Scientist: The target is a flagellar FlaF family protein from Rhodospirillales: MAEADFDNLSSLEKDAFGLSRAAVLLDQARENDDAAALTNALNHNLEIWVAIRTFVSKEDNAVPADVRDNLLKLGQYVAEVTFKSAEGLSASDIASLVNINLQISEGLLEGAAS

The starting design is a 76-residue minibinder: MSKRVSFAKLLRKYEDRIREILRSYYGMSDEQIDRFIEFLEREDTEIEVDEDGSSDEYIRKLFRKILLYLREFLRR

Predicted structure:
Amino acid sequence: MAEADFDNLSSLEKDAFGLSRAAVLLDQARENDDAAALTNALNHNLEIWVAIRTFVSKEDNAVPADVRDNLLKLGQYVAEVTFKSAEGLSASDIASLVNINLQISEGLLEGAAS
Amino acid sequence: MSKRVSFAKLLRKYEDRIREILRSYYGMSDEQIDRFIEFLEREDTEIEVDEDGSSDEYIRKLFRKILLYLREFLRR
Repeated sequence: MAEADFDNLSSLEKDAFGLSRAAVLLDQARENDDAAALTNALNHNLEIWVAIRTFVSKEDNAVPADVRDNLLKLGQYVAEVTFKSAEGLSASDIASLVNINLQISEGLLEGAAS
Repeated sequence: MSKRVSFAKLLRKYEDRIREILRSYYGMSDEQIDRFIEFLEREDTEIEVDEDGSSDEYIRKLFRKILLYLREFLRR
């Protein structure tokens, strides 16, 4: 189990790894054409982005306003795509979610450099 | 206190544990892992680690670096 390798992760690192894991699961579900896996990956990813929205909406967070606004827009897009999935998603919809997650993950890891 | 080591060298040293993380946490297939490891081994870069750091700490820092390449790898 890989969880022991990550016991001492910072909050930012946990978020970055979680975003990247969600992206890989989305990409695999698409590649495997596995509808149940895709539904699970989409819902899991939405939960992550809801948590992001809650965090950046706190009045006392240190997130710059332009970063907060961008994360809110991205989270709204993630929600819209997730709800659209009941009628089917294109490969480009899924690729956009994967790319969004990985870009934010990269930013968190660079910001967490110590 | 800290030193810079070859990324590829450190990756080879901890390869079995990196593969396990990619398999168990990320759900990658053995074929995906092989391709990703081959992709990563081509990187000529360094990573900063504590001289007396634990293997877990080295693996954490190694994985942070690995994840910066994930988007390029999946784009194929």

How does it sit?

Colleague: Structures and binding outcomes here are all computed predictions, not measurements. On the binder's first helix, I21, Y25 and Y26 cover the target's F6, S20, R21 and V24, while R17 pairs with target D5. The following loop and second helix reach target Q28. The third helix lays L67, L68 and L70 across the target's F17, V24, L102 and L109, flanked by arginines that pair with target E13 and E106.

Scientist: In the first round, does M28I improve binding, or is it a liability?

Colleague: It's predicted to be a severe liability. Binder M28 lies in the loop, against target V24, and with isoleucine no reliable bound arrangement emerges. Perhaps a side chain branched near the backbone cannot fit where flexible methionine does. The starting design remains the running best.

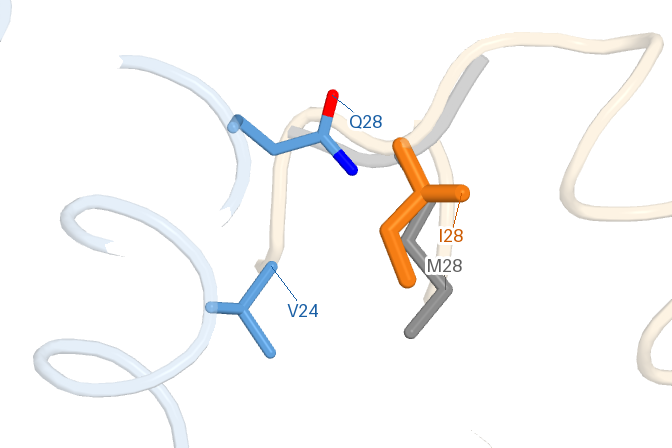
M28I beside target V24 and Q28, with the old side chain gray, the new one orange and target residues blue. Dashes in these pictures mark polar contacts in a single prediction; the text follows the consensus of the predictions, so the two can differ.

Scientist: Is the L67V variant worth pursuing for binding?

Colleague: Yes, it's predicted to bind better, and it becomes the running best. In the third helix, valine keeps leucine's contacts with target F17 and L109 and adds S20. Binder F63 also comes against target F17, and binder R64 shifts its packing from target E13 toward L109 and A113. The shorter side chain may let this helix settle more snugly.

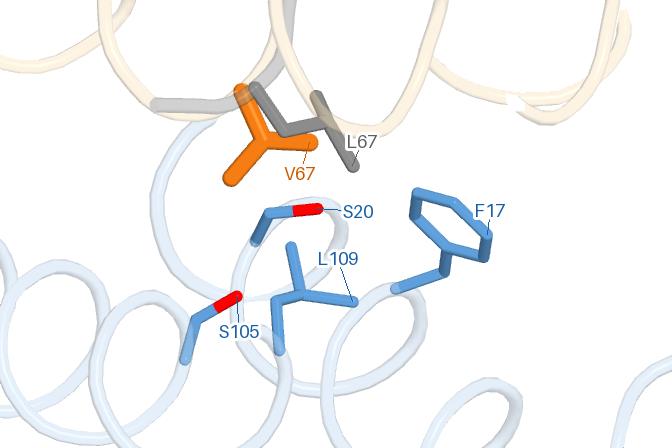
L67V among target F17, S20, S105 and L109.

Scientist: Do Y25F, Y26H, L70M and R76V together weaken or strengthen the grip?

Colleague: They weaken it greatly in the prediction, leaving the binder's position uncertain, so none stays. They disturb both tyrosines around target R21, the leucine on target V24 and L102, and a salt bridge to target E31. Histidine may miss binder Y26's hydrogen bond to target S20, but no single change can be blamed.

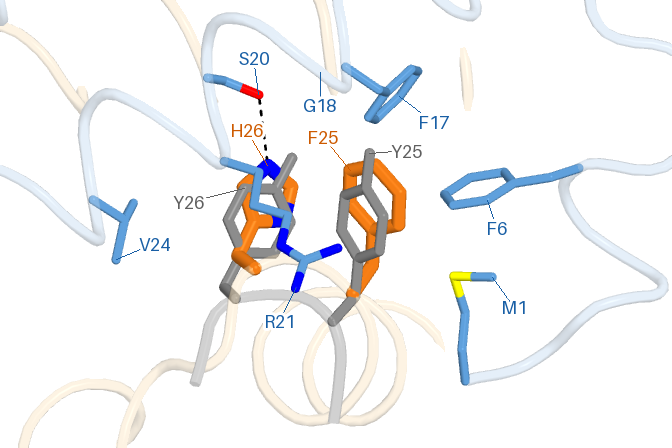
Y26H and Y25F near target F6, F17, S20, R21 and V24.

Scientist: Does the variant with S29T, E31D, Q32Y and F63M hold on more tightly?

Colleague: Seemingly yes, by prediction, and all four join the running best. The loop serine only grazed target Q28, whereas T29 hydrogen-bonds to it. Binder Y32 trades glutamine's bond to Q28 for one to target D27 and lays its ring on V24 and Q28. Binder M63 still covers target F6 and F17, and binder D31 makes no lasting contact. Binder R35 also gains a salt bridge to target E31. Better anchoring around the loop plausibly helps, though the credit belongs to the group.

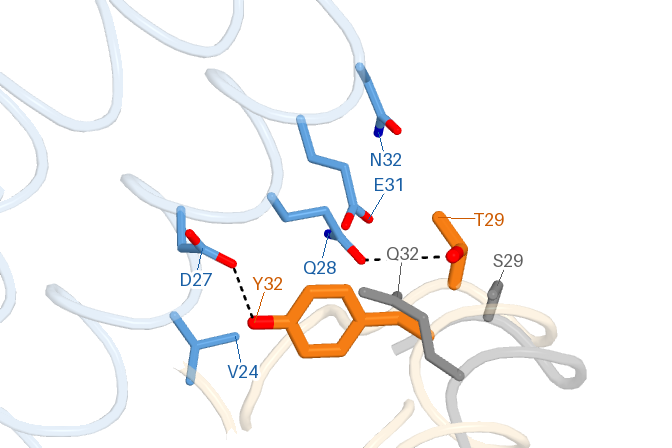
Q32Y and S29T beside target V24, D27, Q28 and E31.

Scientist: Describe how the variant with K3V, D30E, R60K and L74I binds compared with the running best.

Colleague: It's predicted to bind more tightly, so all four carry forward. Binder K60 keeps arginine's packing on target L9 and salt bridge to E13, and adds a hydrogen bond to the backbone of N8. Binder I74 still touches target D27 and now reaches V98, a suitably nonpolar partner. Binder positions 3 and 30 stay clear of the target, so the gain may come from the two ends of the third helix.

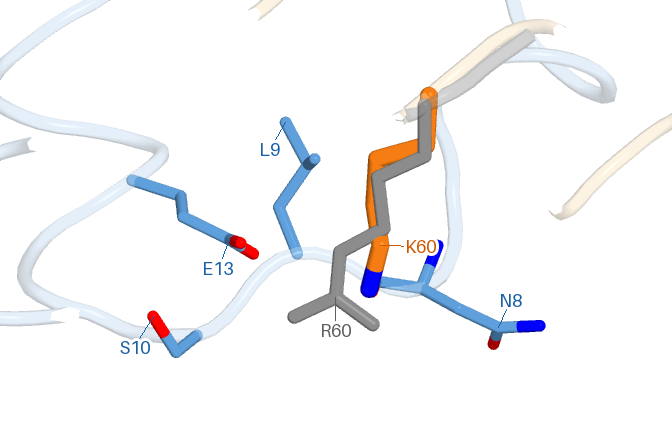
R60K beside target N8, L9, S10 and E13.

Scientist: Do R17K, K60R, L68V and L70F improve binding, or are they a liability?

Colleague: Neither; the set is predicted to be neutral and isn't kept. Binder K17 loses the salt bridge to target D5, R60 gives up the bond to target N8, and V68 hardly reaches target E106. Binder F70 adds target S20 to its contacts with V24 and L102. Either the extra packing offsets the losses, or these contacts each matter little.

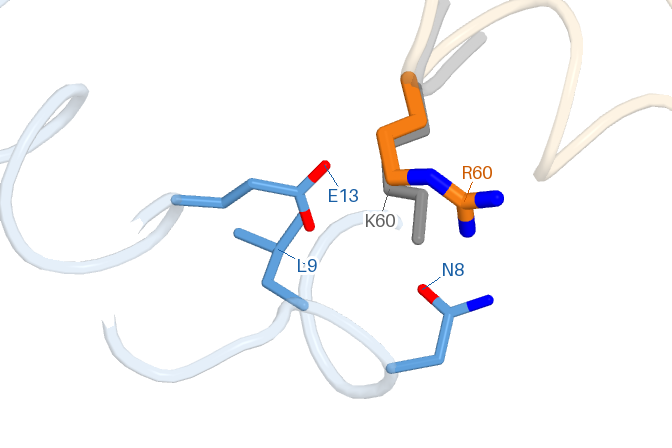
K60R beside target N8, L9 and E13.

Scientist: Is S6P worth pursuing?

Colleague: Not for binding; the prediction is about unchanged, and serine stays. This position is on the binder's opening strand, where neither residue engages the target, which probably explains the indifference.

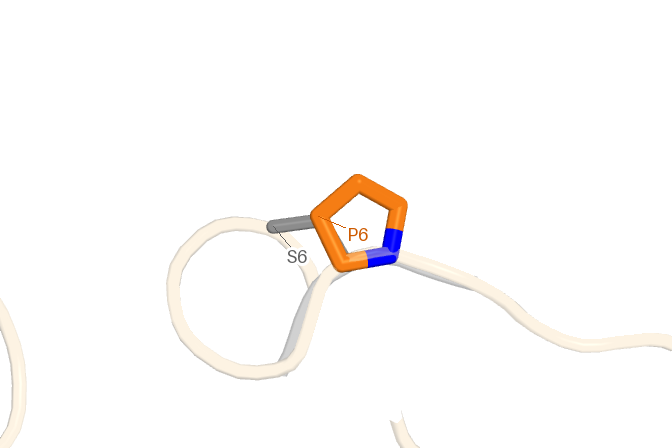
S6P, with no target residue close enough to be drawn.

Scientist: Do Y32F, R64L, R71M and R76A weaken or strengthen the grip?

Colleague: They're predicted to weaken it, so the running best stands. Without a hydroxyl, binder F32 loses the bond to target D27, and it leaves V24 too. Binder L64 and M71 still pack against the target, but forfeit salt bridges to its E13 and E106 and hydrogen bonds to N99 and the L109 backbone. Binder position 76 has no steady partner either way. Nonpolar packing seems a poor substitute for pairing with these acidic groups.

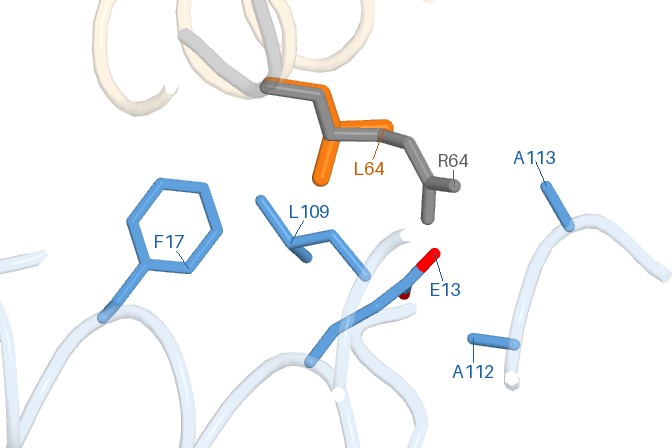
R64L among target E13, F17, L109, A112 and A113.

Scientist: Does the variant with Y25H, K60Q, V67A and R71Q hold on more tightly?

Colleague: Seemingly not; its predicted grip loosens sharply, and it's dropped. Binder H25 stays on target F6 but no longer packs against F17 or R21. Binder A67 keeps only target F17, losing S20 and L109. The neutral glutamines lose the salt bridges to target E13 and E106. Thinning the central packing while removing flanking charges likely costs on both fronts.

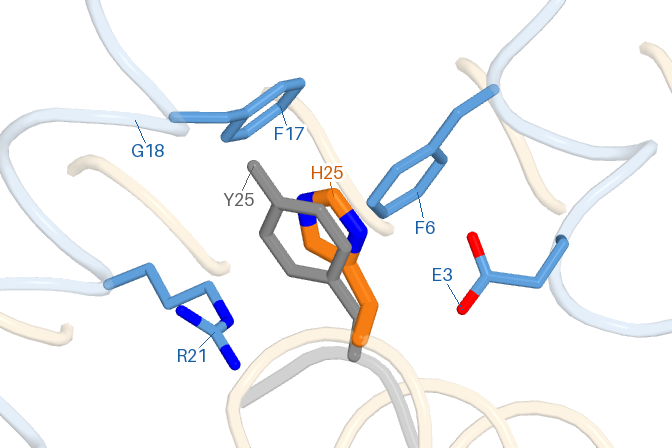
Y25H near target F6, F17, G18 and R21.

Scientist: Describe how I21M, Y25R, G27L and D56M compare with the running best.

Colleague: That variant is predicted to bind much more weakly and isn't kept. Binder M21 still meets target F6, L27 gains packing on target R21 and L25, and M56 replaces an acid uncomfortably near target D5. But binder R25 packs only on target F17, losing F6 and R21 and bringing a positive charge near that arginine. Losing the ring may be costly, as may losing glycine's flexibility in the loop.

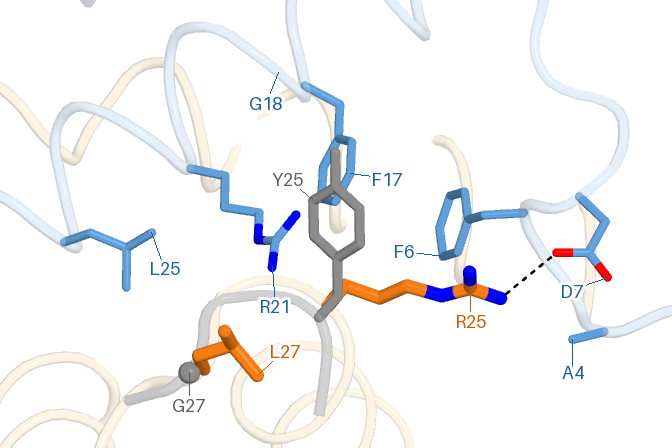
Y25R and G27L near target F6, F17, R21 and L25.

Scientist: Do K9E, Y25F, I59V and R76Q improve binding, or are they a liability?

Colleague: Neither; they come out neutral in the prediction, and the running best stays. Binder F25 keeps the packing on target F6, F17 and R21, losing only the hydrogen bond to the G18 backbone. Binder position 59 just brushes target D5 before and after, and positions 9 and 76 lack steady partners. The ring at 25 appears to matter more than its hydroxyl.

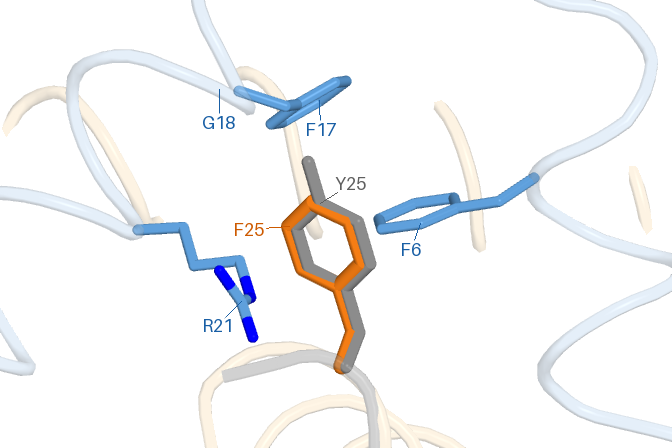
Y25F among target F6, F17, G18 and R21.

Scientist: Is the variant with Y25S, Y32R, L70Y and R71V worth pursuing?

Colleague: No, it's predicted to bind far worse, with no dependable placement on the target. It removes the rings covering target F6, F17 and Q28, puts a bulky hydroxyl-bearing ring where leucine meets target V24 and L102, and removes the charge facing target E106. Any of these could contribute.

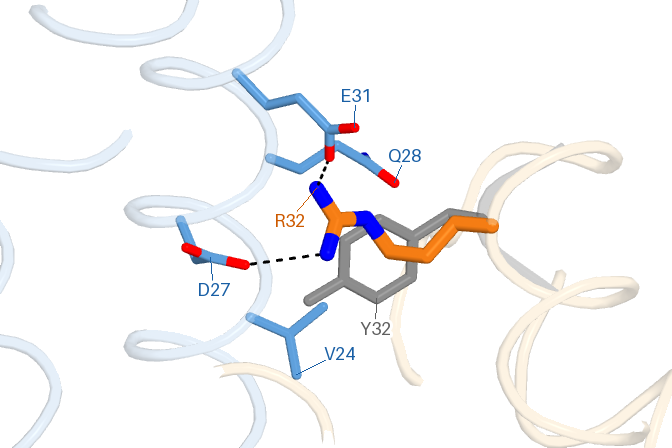
Y32R beside target V24, D27, Q28 and E31.

Scientist: Do R17Q, Y26F, L70W and R71Y weaken or strengthen the grip?

Colleague: They're predicted to weaken it greatly, so none carries forward. Binder Q17 and Y71 lose the salt bridges to target D5 and E106, while F26 loses the bond to target S20 and the contact with V24. Binder W70 touches more than leucine does, adding target A23, D27 and V98, but binder Y32, V67 and I74 each lose a contact. Tryptophan may crowd its neighbors in a space that accepts phenylalanine.

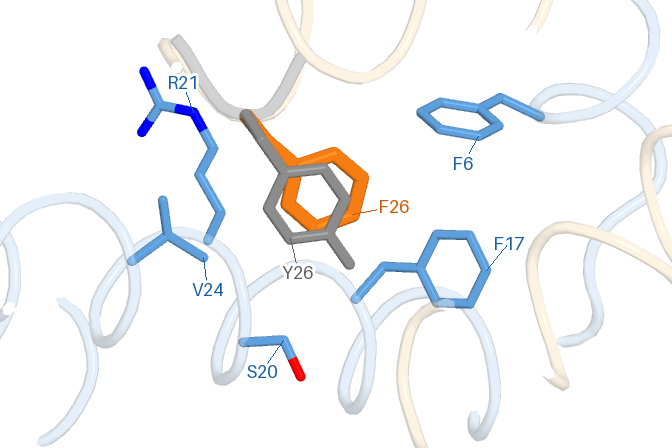
Y26F among target F6, F17, S20, R21 and V24.

Scientist: Does Y25F alone hold on more tightly?

Colleague: Seemingly not; its predicted grip stays similar, and tyrosine is retained. The ring still packs on target F6, F17 and R21, and the backbone still bonds to R21. With the change isolated, the lost hydrogen bond to target G18 looks dispensable, which points to the other changes in the earlier set containing Y26H.

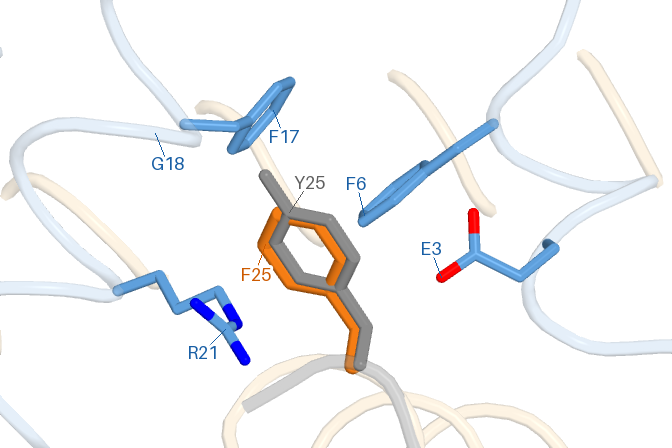
Y25F near target E3, F6, F17, G18 and R21.

Scientist: Describe how L68S binds compared with the running best.

Colleague: It's predicted to bind about equally well, so leucine stays. Binder L68 rests against target E106, which serine scarcely reaches. A nonpolar side chain beside an acid probably contributes little in the first place.

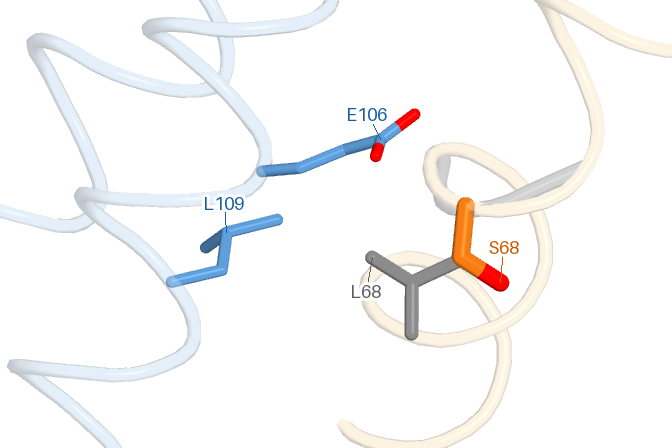
L68S beside target E106 and L109.

Scientist: Does E20G improve binding, or is it a liability?

Colleague: Neither; it's predicted to be neutral and isn't adopted. Binder E20, in the first helix, touches only target A2, and glycine loses that contact. It also vanishes in several other neutral variants, so it looks peripheral.

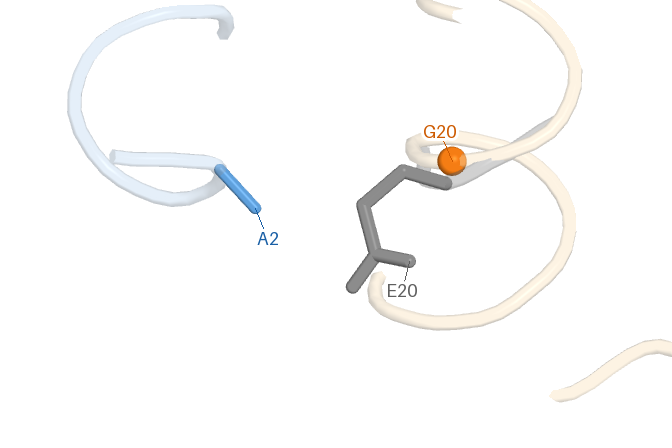
E20G beside target A2.

Scientist: Is the variant with R17M, Y32H, I59W and R75Y worth pursuing?

Colleague: No, its predicted binding is far worse. Binder W59 gains target F6, and Y75 gains target A95, V98 and N99. However, binder M17 loses the salt bridge to target D5, and H32 bonds to target Q28 and E31 while abandoning V24 and D27. Binder T29 also loses its bonds to Q28. The new contacts apparently cannot compensate, perhaps because the loop's anchoring is disturbed.

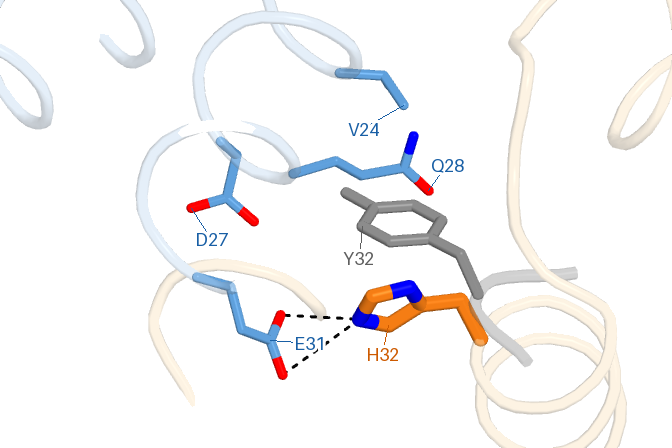
Y32H beside target V24, D27, Q28 and E31.

Scientist: Do Y25F, M63Y, V67P and L70D weaken or strengthen the grip?

Colleague: They weaken it drastically in the prediction, and no trustworthy complex forms. Y25F is harmless alone, so suspicion falls on the binder's third helix. Proline at 67 could break it, aspartate at 70 puts a charge against target V24 and L102, and tyrosine at 63 may crowd target F6 and F17. The running best stands.

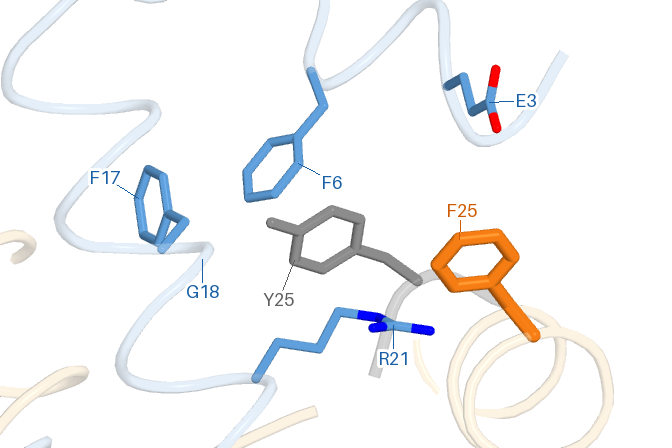
Y25F near target F6, F17, G18 and R21, with the variant laid onto the earlier design's pose.

Scientist: Which design is best overall?

Colleague: The one from the fifth round, carrying K3V, S29T, D30E, E31D, Q32Y, R60K, F63M, L67V and L74I. It's predicted to bind far better than the start, with a confidently modelled interface: MSVRVSFAKLLRKYEDRIREILRSYYGMTEDYIDRFIEFLEREDTEIEVDEDGSSDEYIKKLMRKIVLYLREFIRR

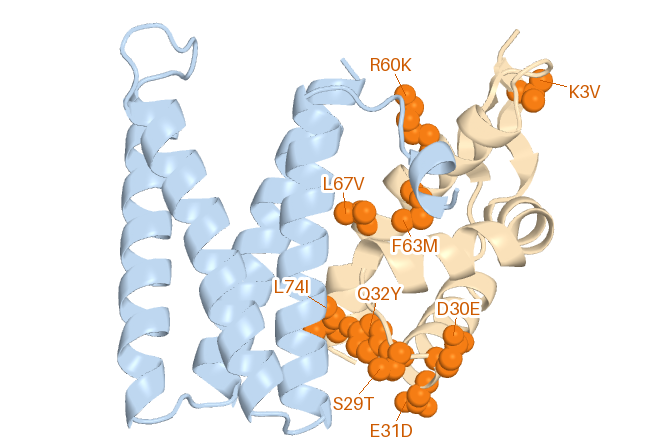
The whole final complex, with the target pale blue, the binder pale orange and side chains that differ from the start as orange spheres.

Scientist: What does this target want from a binder?

Colleague: The predictions favor well-fitted nonpolar packing bordered by polar partners. At binder position 25, that means tyrosine or phenylalanine over target F6, F17 and R21. They favor valine over leucine at 67, against target F17, S20 and L109, and methionine over isoleucine at 28, against target V24.

Evidence from grouped changes also favors leucine or phenylalanine at 70, binder Y26 bonding to target S20, and binder T29 and Y32 holding target Q28 and D27. It supports positive side chains at 60, 64 and 71, facing target E13 and E106. Binder positions 6, 20 and 68 tolerate the substitutions tried.

The things to avoid appear to be stripping those charges, losing the six-membered ring at 25, placing proline or an acid in the third helix's nonpolar face, and adding bulky rings that gain contacts while neighbors lose theirs.